Target, a glyoxalase superfamily protein from Pseudomonas veronii: MTTIETLKSQAKRLRTHLSANNIPLSHSQTLEAVAVMHGHRDWNTVSAMSKVAALQQEREPLMVYVTPDTSADELRGDVENLLRRAPMVIRFRLDTRITFEQARFARSVATEVEHVGVKVEFDSPL

Starting nanobody (VHH): EVQLVESGGGLVQAGGSLRLSCVASGIILSDSAMAWYRQPPGNERDWVATIRRSSAKYADSVKGRFTVSRDNAKNTLYLQMNSLEPEDTATYYCWDQSNQIWGQGTLVTVSS

Predicted complex (target, then binder):
């Protein structure tokens, strides 16, 4: 499902283009056009569907895979990106081939995640 | 419809090559980690390669034989597989870390 933020971004770009060519549409009109282009009845339908999808995502664990050659900076960046989604749970899956050092910094990052109030799980078979 | 769709799998003789594609629809491929995983028959999904922006990383078993790349114009992630071995037989999946979505998989069979 295309995210509501993606659709909003499309509407903004469309409106900017149309305005530059002296075809002024309101923001609301542009949102309705984008909704119809994606096969939805109207923007209210998109908003309702996005609200349901967001609630589902907030309940489901978000996955972080720590693979061989994942650096500490890369892992922190991946986790930081996921934390912006306000998850309830982040689940780490550590590849069996990672080094002890990688496992240590993954657990350190997991502790940082718990510090900000997000539950951490480690996926089996770790 | 939001999805990742893999294609390009098939039957190939050992030593041969295949190029897999992962086409994103309904989303724009992100700057975050995009990855290829594979699942050999009867086994768990196993990491193959990851690409973050311009940096690519590979499992030891595929280094030097496989290349991951991204074409933003086509919203597509690629896996070029050379010097294929029977041990590379698996269903190959792409994974988008930012959007938390798997593709449906494409089967690669390497015969001796």

The site spanned a strand at target L62 to Y65, the following loop at T67 to S71, and a helix carrying E74, D78, N81, L82 and R85, with D95 and R97 in another loop. The binder's CDR3 and framework residues Y37 and W102 lay against the strand, W47 rested on target T67 and P68, and CDR2 faced the acidic patch of D69, E74 and D78. Numbering is sequential along each chain, with no antibody scheme applied.

Nothing here was measured: every structure and outcome is a computed prediction. Each candidate carried one binder mutation and was compared with the parent, the best design up to that point.

Q100E changed a CDR3 glutamine that packed against target L62, M63 and L82 and hydrogen-bonded to the M63 backbone. The variant was predicted to be a far worse binder than the parent. It had no reliable pose. Glutamate keeps the shape of glutamine but cannot donate a hydrogen bond, and its charge was probably costly among hydrophobic neighbours.

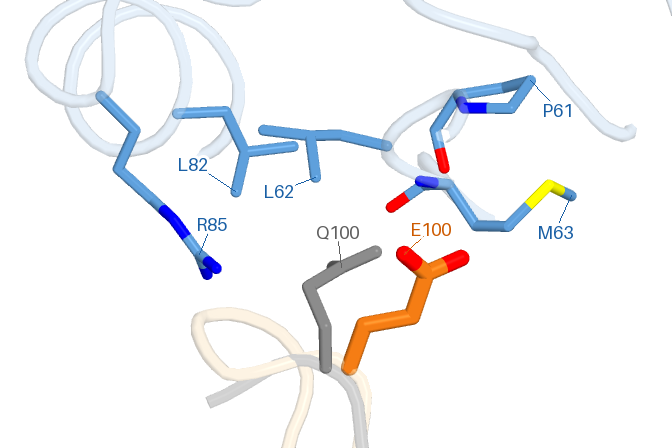
Q100E laid onto the parent's pose near target L62, M63 and L82, with the old side chain gray, the new one orange and target residues blue. These views use one predicted model apiece and draw its polar contacts as dashes; only those that persist from model to model count as bonds in the text.

R52K replaced the CDR2 arginine that lay against target E74 and formed salt bridges with E74 and D78. Of the two designs, the better predicted binder was the parent, by a wide margin. The variant could not be placed with confidence. Charge alone was apparently insufficient, perhaps because lysine lacks the broad guanidinium group that can span neighbouring carboxylates.

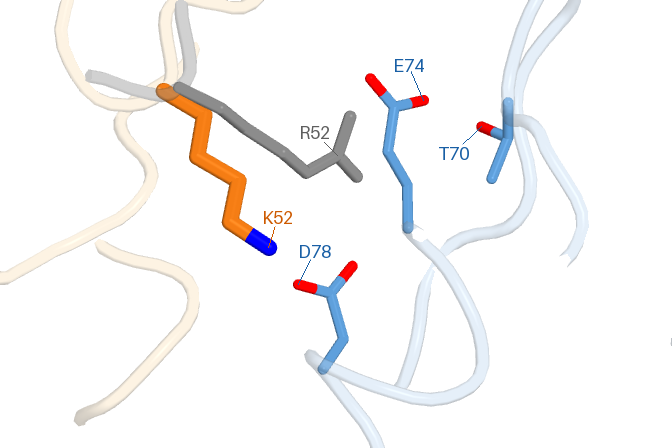
R52K laid onto the parent's pose, with target T70, E74 and D78.

R52Y put an aromatic ring in place of the same arginine, the partner of target E74 and D78. The computed result was much weaker binding. No dependable pose emerged. Tyrosine offers bulk and a hydroxyl, but a neutral, rigid side chain was presumably a poor match for the pair of acids.

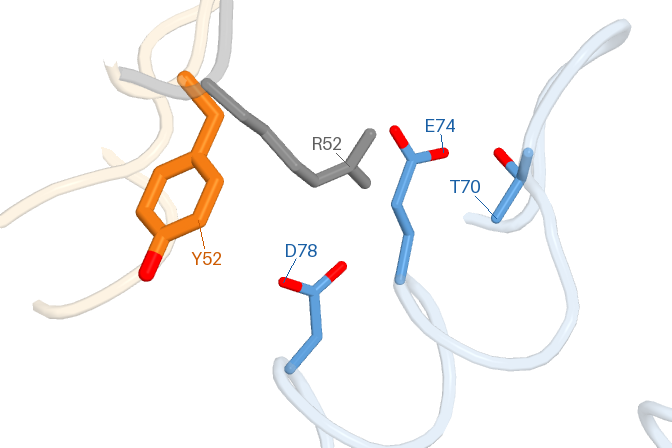
R52Y laid onto the parent's pose, with target T70, E74 and D78.

G26K added a charged side chain in CDR1, at a glycine with no consistent target contact. The variant was predicted to be a better binder than the parent, and it became the new parent. K26 made no lasting contact either, so the interface did not explain the gain.

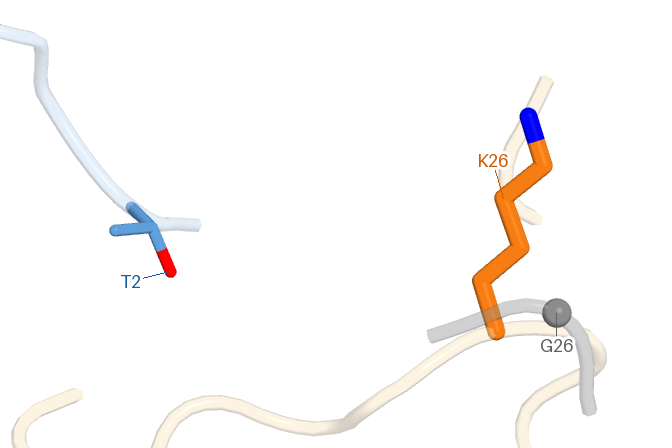
G26K, with target T2.

S98A removed the hydroxyl from a CDR3 serine whose only persistent contact in this parent was a backbone hydrogen bond to target R85. Between the two, the predictions favored the parent. A98 kept that bond, so the contacts showed no clear cause. Alanine may simply have offered too little side chain to the nearby target helix.

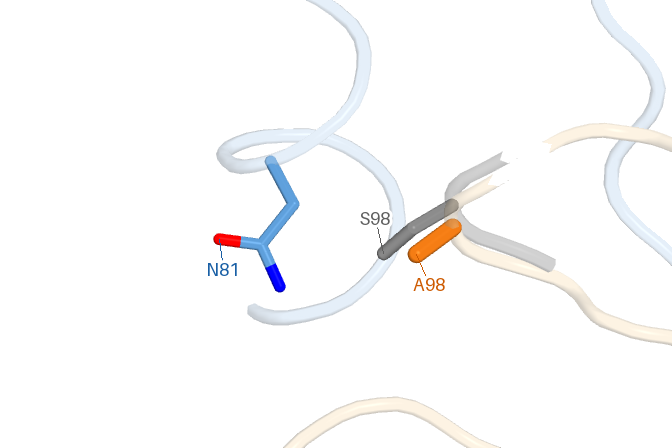
S98A, with target N81.

S55K lengthened a CDR2 residue that only grazed target E74. Computed binding was essentially unaltered, and the parent was kept. K55 formed no stable contact, which suggested that a positive charge near the acidic patch adds little unless it is placed to pair with an acid.

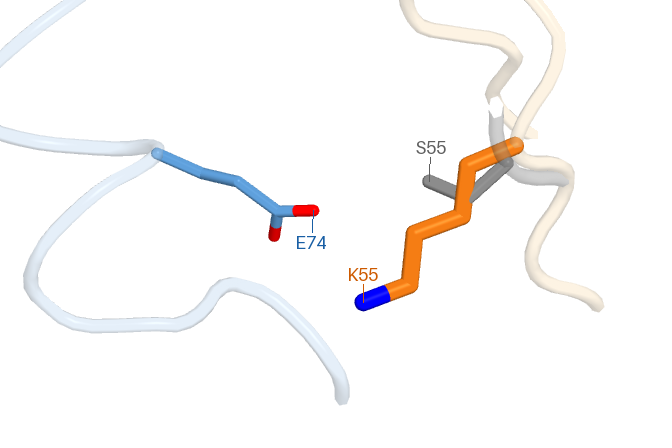
S55K beside target E74, with the parent laid onto the variant's pose.

Q97F exchanged a CDR3 glutamine that hydrogen-bonded to the backbone of target M63. The variant was modelled as a much poorer binder than the parent. Its placement on the target was uncertain. A phenyl ring cannot hydrogen-bond to a backbone as an amide does, and it may also have been too bulky beside the strand.

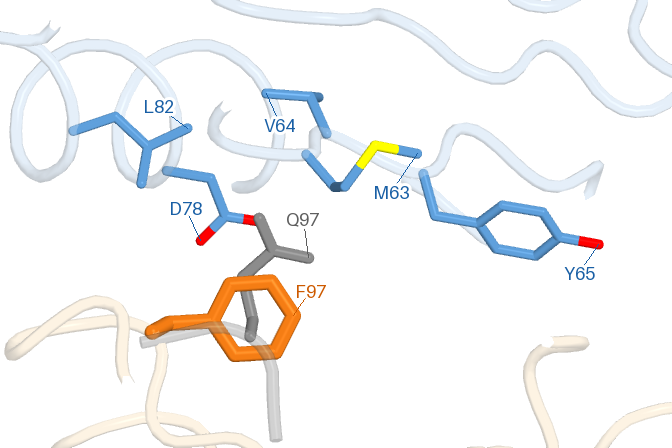
Q97F, with target M63, V64, Y65, D78 and L82.

K57R altered a CDR2 lysine that packed against target D69, hydrogen-bonded to its backbone and formed a salt bridge with E74. Of the two, the parent was by far the better predicted binder. The variant yielded no trustworthy pose. Since the charge was unchanged, the likely difficulty was fitting the larger guanidinium group against the target loop.

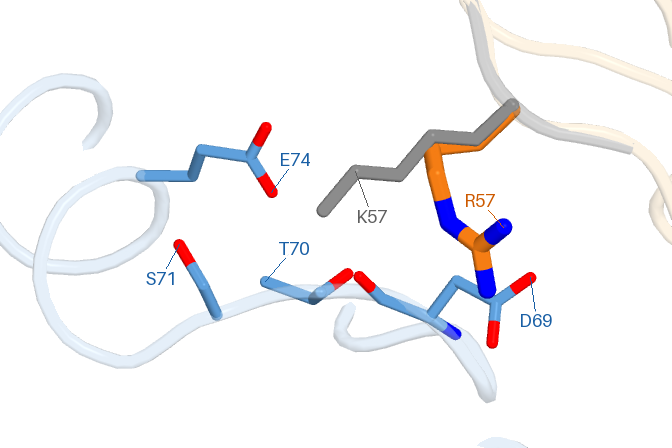
K57R laid onto the parent's pose, with target D69, T70, S71 and E74.

L29I moved the branch point of a CDR1 side chain that had no regular contact with the target. The prediction was weaker binding. I29 also stayed out of the interface, leaving the loss unexplained by contacts, although an effect on the loop's own packing was possible.

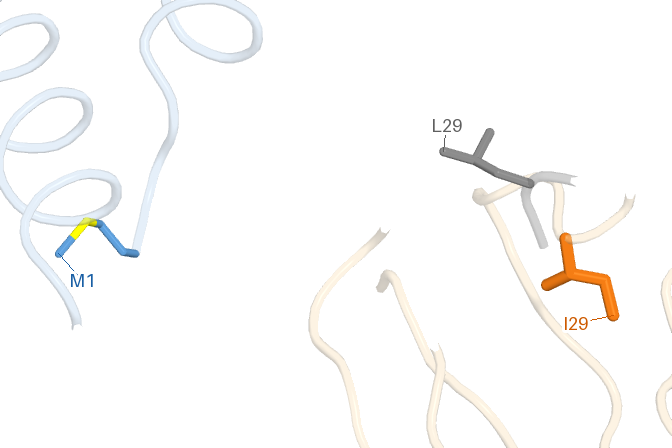
L29I, with target M1.

N99Y enlarged a CDR3 residue that only brushed target R85. The variant was predicted to bind far less well than the parent, and it did not settle into a credible pose. So slight an original contact could hardly account for this. The asparagine may have supported the turn of CDR3, or the ring may have lacked room.

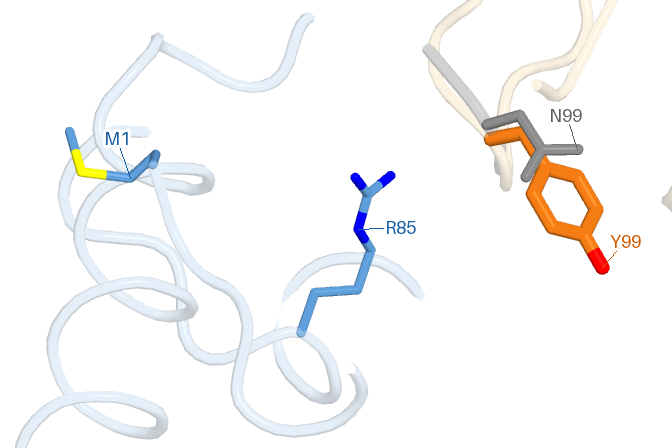
N99Y, with target M1 and R85.

W95Y swapped one aromatic residue for another where CDR3 packed against target M63 and Y65. In the computed comparison, the better binder was the parent, and the gap was large. The variant had no well-defined pose. The smaller ring, with its polar hydroxyl, probably could not cover this hydrophobic surface as the indole had.

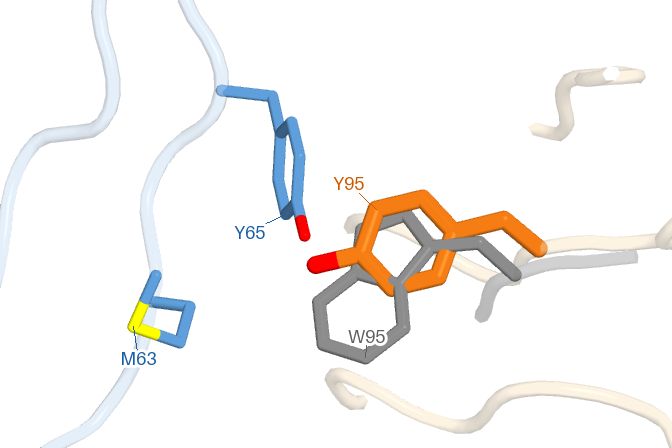
W95Y, with target M63 and Y65.

R52K was tried again, now on the parent carrying G26K, where the arginine still paired with target E74 and D78. Predicted binding was much weaker. As before, the variant could not be positioned reliably, which strengthened the inference that the acids needed arginine's geometry as well as its charge.

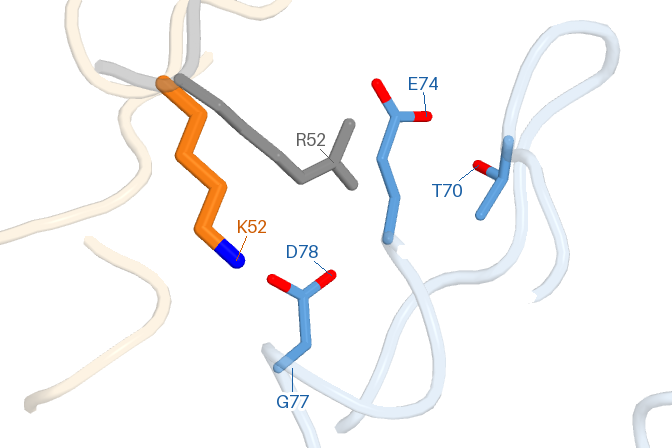
R52K laid onto the parent's pose, with target T70, E74, G77 and D78.

S98L placed a larger, hydrophobic side chain at the CDR3 serine that bonded through its backbone to target R85. The variant was predicted to be a better binder than the parent and was carried forward, giving G26K/S98L. L98 kept the backbone bond and packed against target N81. Elsewhere, binder Q97 lost its hydrogen bond to the M63 backbone and Q100 lost its packing on L82. Covering more of the helix apparently outweighed those losses, consistent with the poorer prediction for the small alanine.

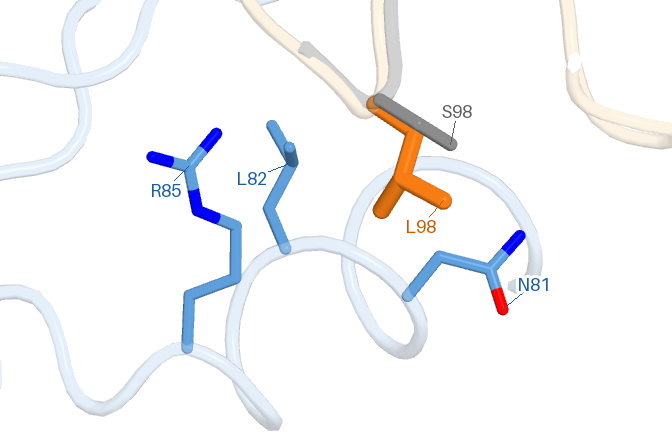
S98L, with target N81, L82 and R85.

L98I reshaped that leucine, which packed against target N81 and bonded through its backbone to R85. Neither design was clearly the better predicted binder, so leucine stayed. I98 retained these contacts and also reached target L82, while binder K57 stopped packing against D69. The position seemed to reward aliphatic bulk with little regard for branching.

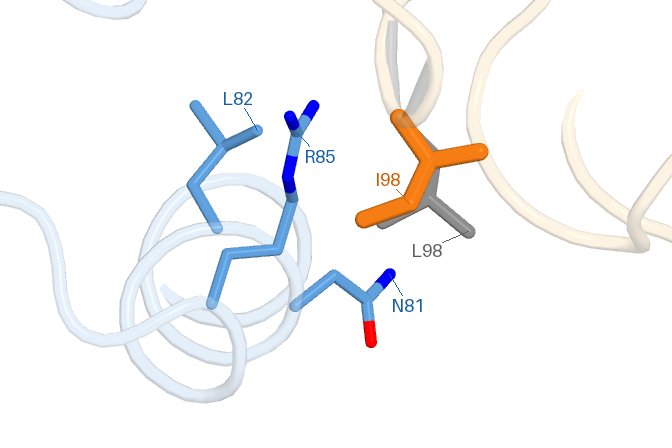
L98I, with target N81, L82 and R85.

A59W introduced a large ring at a CDR2 alanine that made only marginal contact with target R97. Computed binding was tighter, and G26K/A59W/S98L became the parent. W59 packed against target P68 and R97, and binder L98 gained packing on R85. Binder D46 lost its salt bridge with R97, but also its unfavorable proximity to target D95. Proline rings and arginine side chains both suit an indole face, so the new packing was the likely source of the gain, though the accompanying shifts may have contributed.

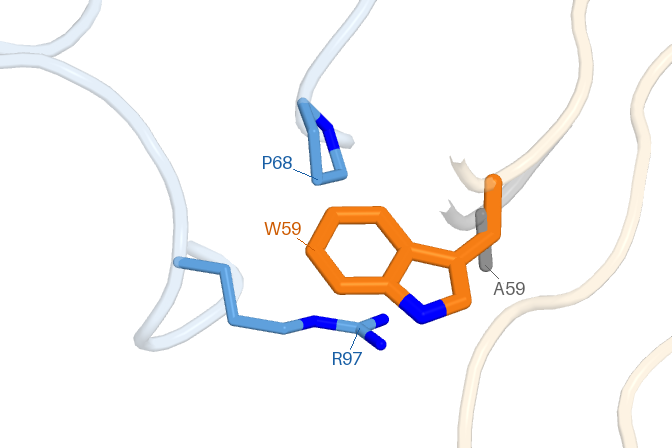
A59W, with target P68 and R97.

S54E put a negative charge on a CDR2 residue with no sustained target contact. The variant was predicted to be about as good a binder as the parent, which was retained. E54 made no firm contact either, and binder L98 lost its packing on target R85. The new charge was probably too far from the acidic patch to matter.

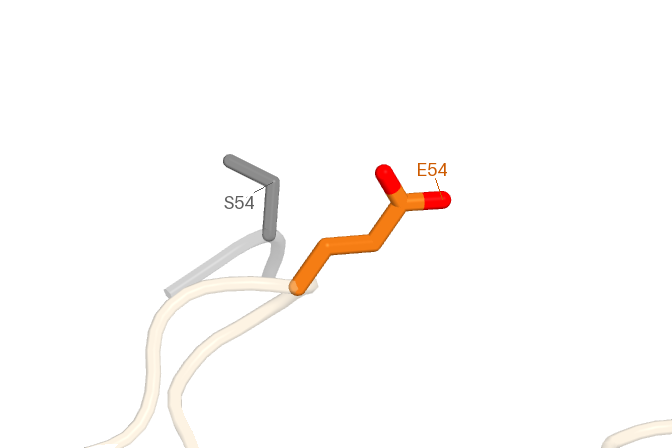
S54E, with no target residue close enough to be drawn.

R52N substituted a short, neutral amide for the arginine that bridged target E74 and D78. Of the two, the parent was predicted to be much the better binder. No convincing pose was found for the variant. With lysine and tyrosine also rejected, this position appeared to need arginine's reach, charge and hydrogen-bond donors together.

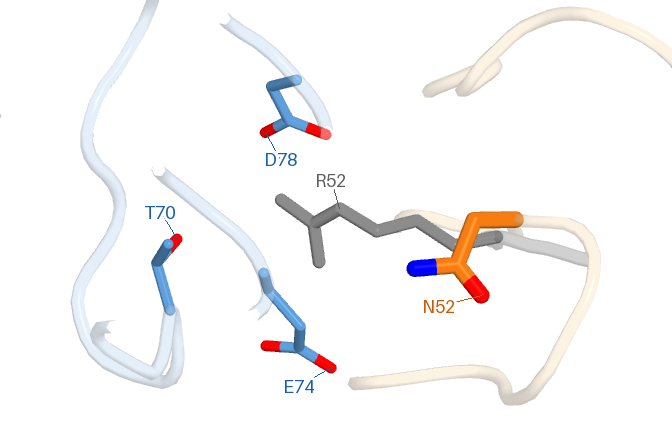
R52N laid onto the parent's pose, with target T70, E74 and D78.

K57N shortened and neutralized the lysine that lay against target D69, bonded to its backbone and paired with E74. Computed binding was about unchanged, and lysine was kept. N57 still packed against D69 and made a hydrogen bond to E74 in place of the salt bridge, but the bond to the D69 backbone was gone. Taken with K57R, which had been tried on an earlier parent, this suggested that fit and hydrogen bonding mattered more here than positive charge.

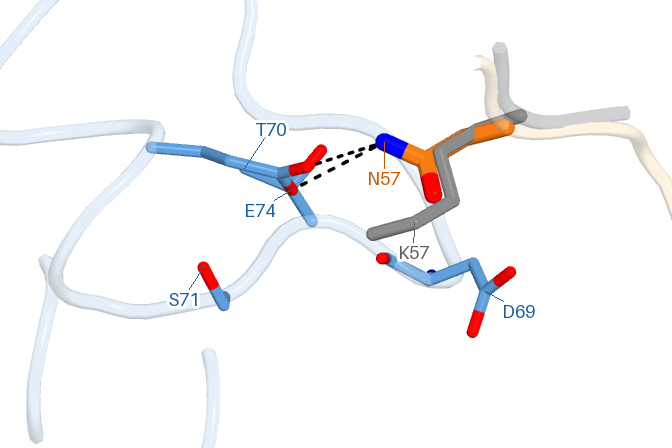
K57N, with target D69, T70, S71 and E74.

The best design overall was G26K/A59W/S98L, which had a confidently modelled interface and was predicted to bind far better than the starting nanobody.

Final sequence: EVQLVESGGGLVQAGGSLRLSCVASKIILSDSAMAWYRQPPGNERDWVATIRRSSAKYWDSVKGRFTVSRDNAKNTLYLQMNSLEPEDTATYYCWDQLNQIWGQGTLVTVSS

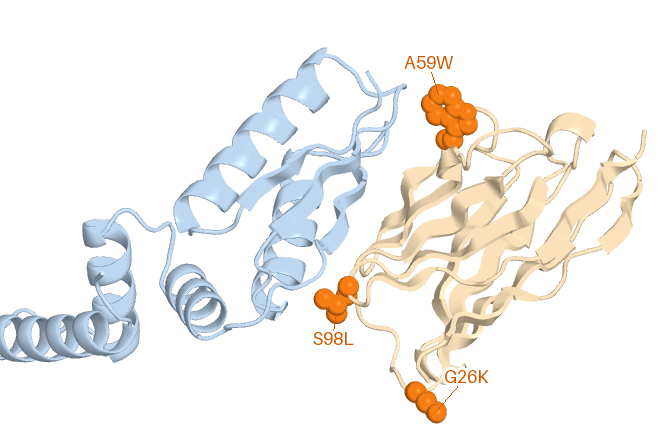
The whole final complex, with the target pale blue, the binder pale orange and the side chains changed by G26K/A59W/S98L as orange spheres.

Against this target, the predictions favored aromatic cover and neutral hydrogen bonding along the strand. Binder W95 covered target M63 and Y65, with Y37 and W102 also on Y65 and W47 on T67 and P68, although those framework residues were never varied. Binder Q97 and Q100 bonded to the target backbone, at Y65 and M63 respectively in the final design. At the acidic patch, the predictions favored arginine at binder position 52 for target E74 and D78, and lysine or asparagine at 57 for D69 and E74. Binder K63 also paired with D69, while D60 sat close to that like charge, an untested possible liability.

The explicable gains came from adding packing where side chains had been small: leucine or isoleucine at binder position 98 against the helix around target N81, and tryptophan at 59 against P68 and R97. K26 was favored too, without a contact to explain it, whereas new charges at 54 and 55 made no appreciable difference. The predictions argued against any of the tested replacements for binder R52, and against tyrosine at 95 or 99, phenylalanine at 97, glutamate at 100, arginine at 57 and, less strongly, alanine at 98 and isoleucine at 29. Chemical similarity was a poor guide at the established contacts, where R52K, K57R, W95Y and Q100E each caused a large predicted loss of binding.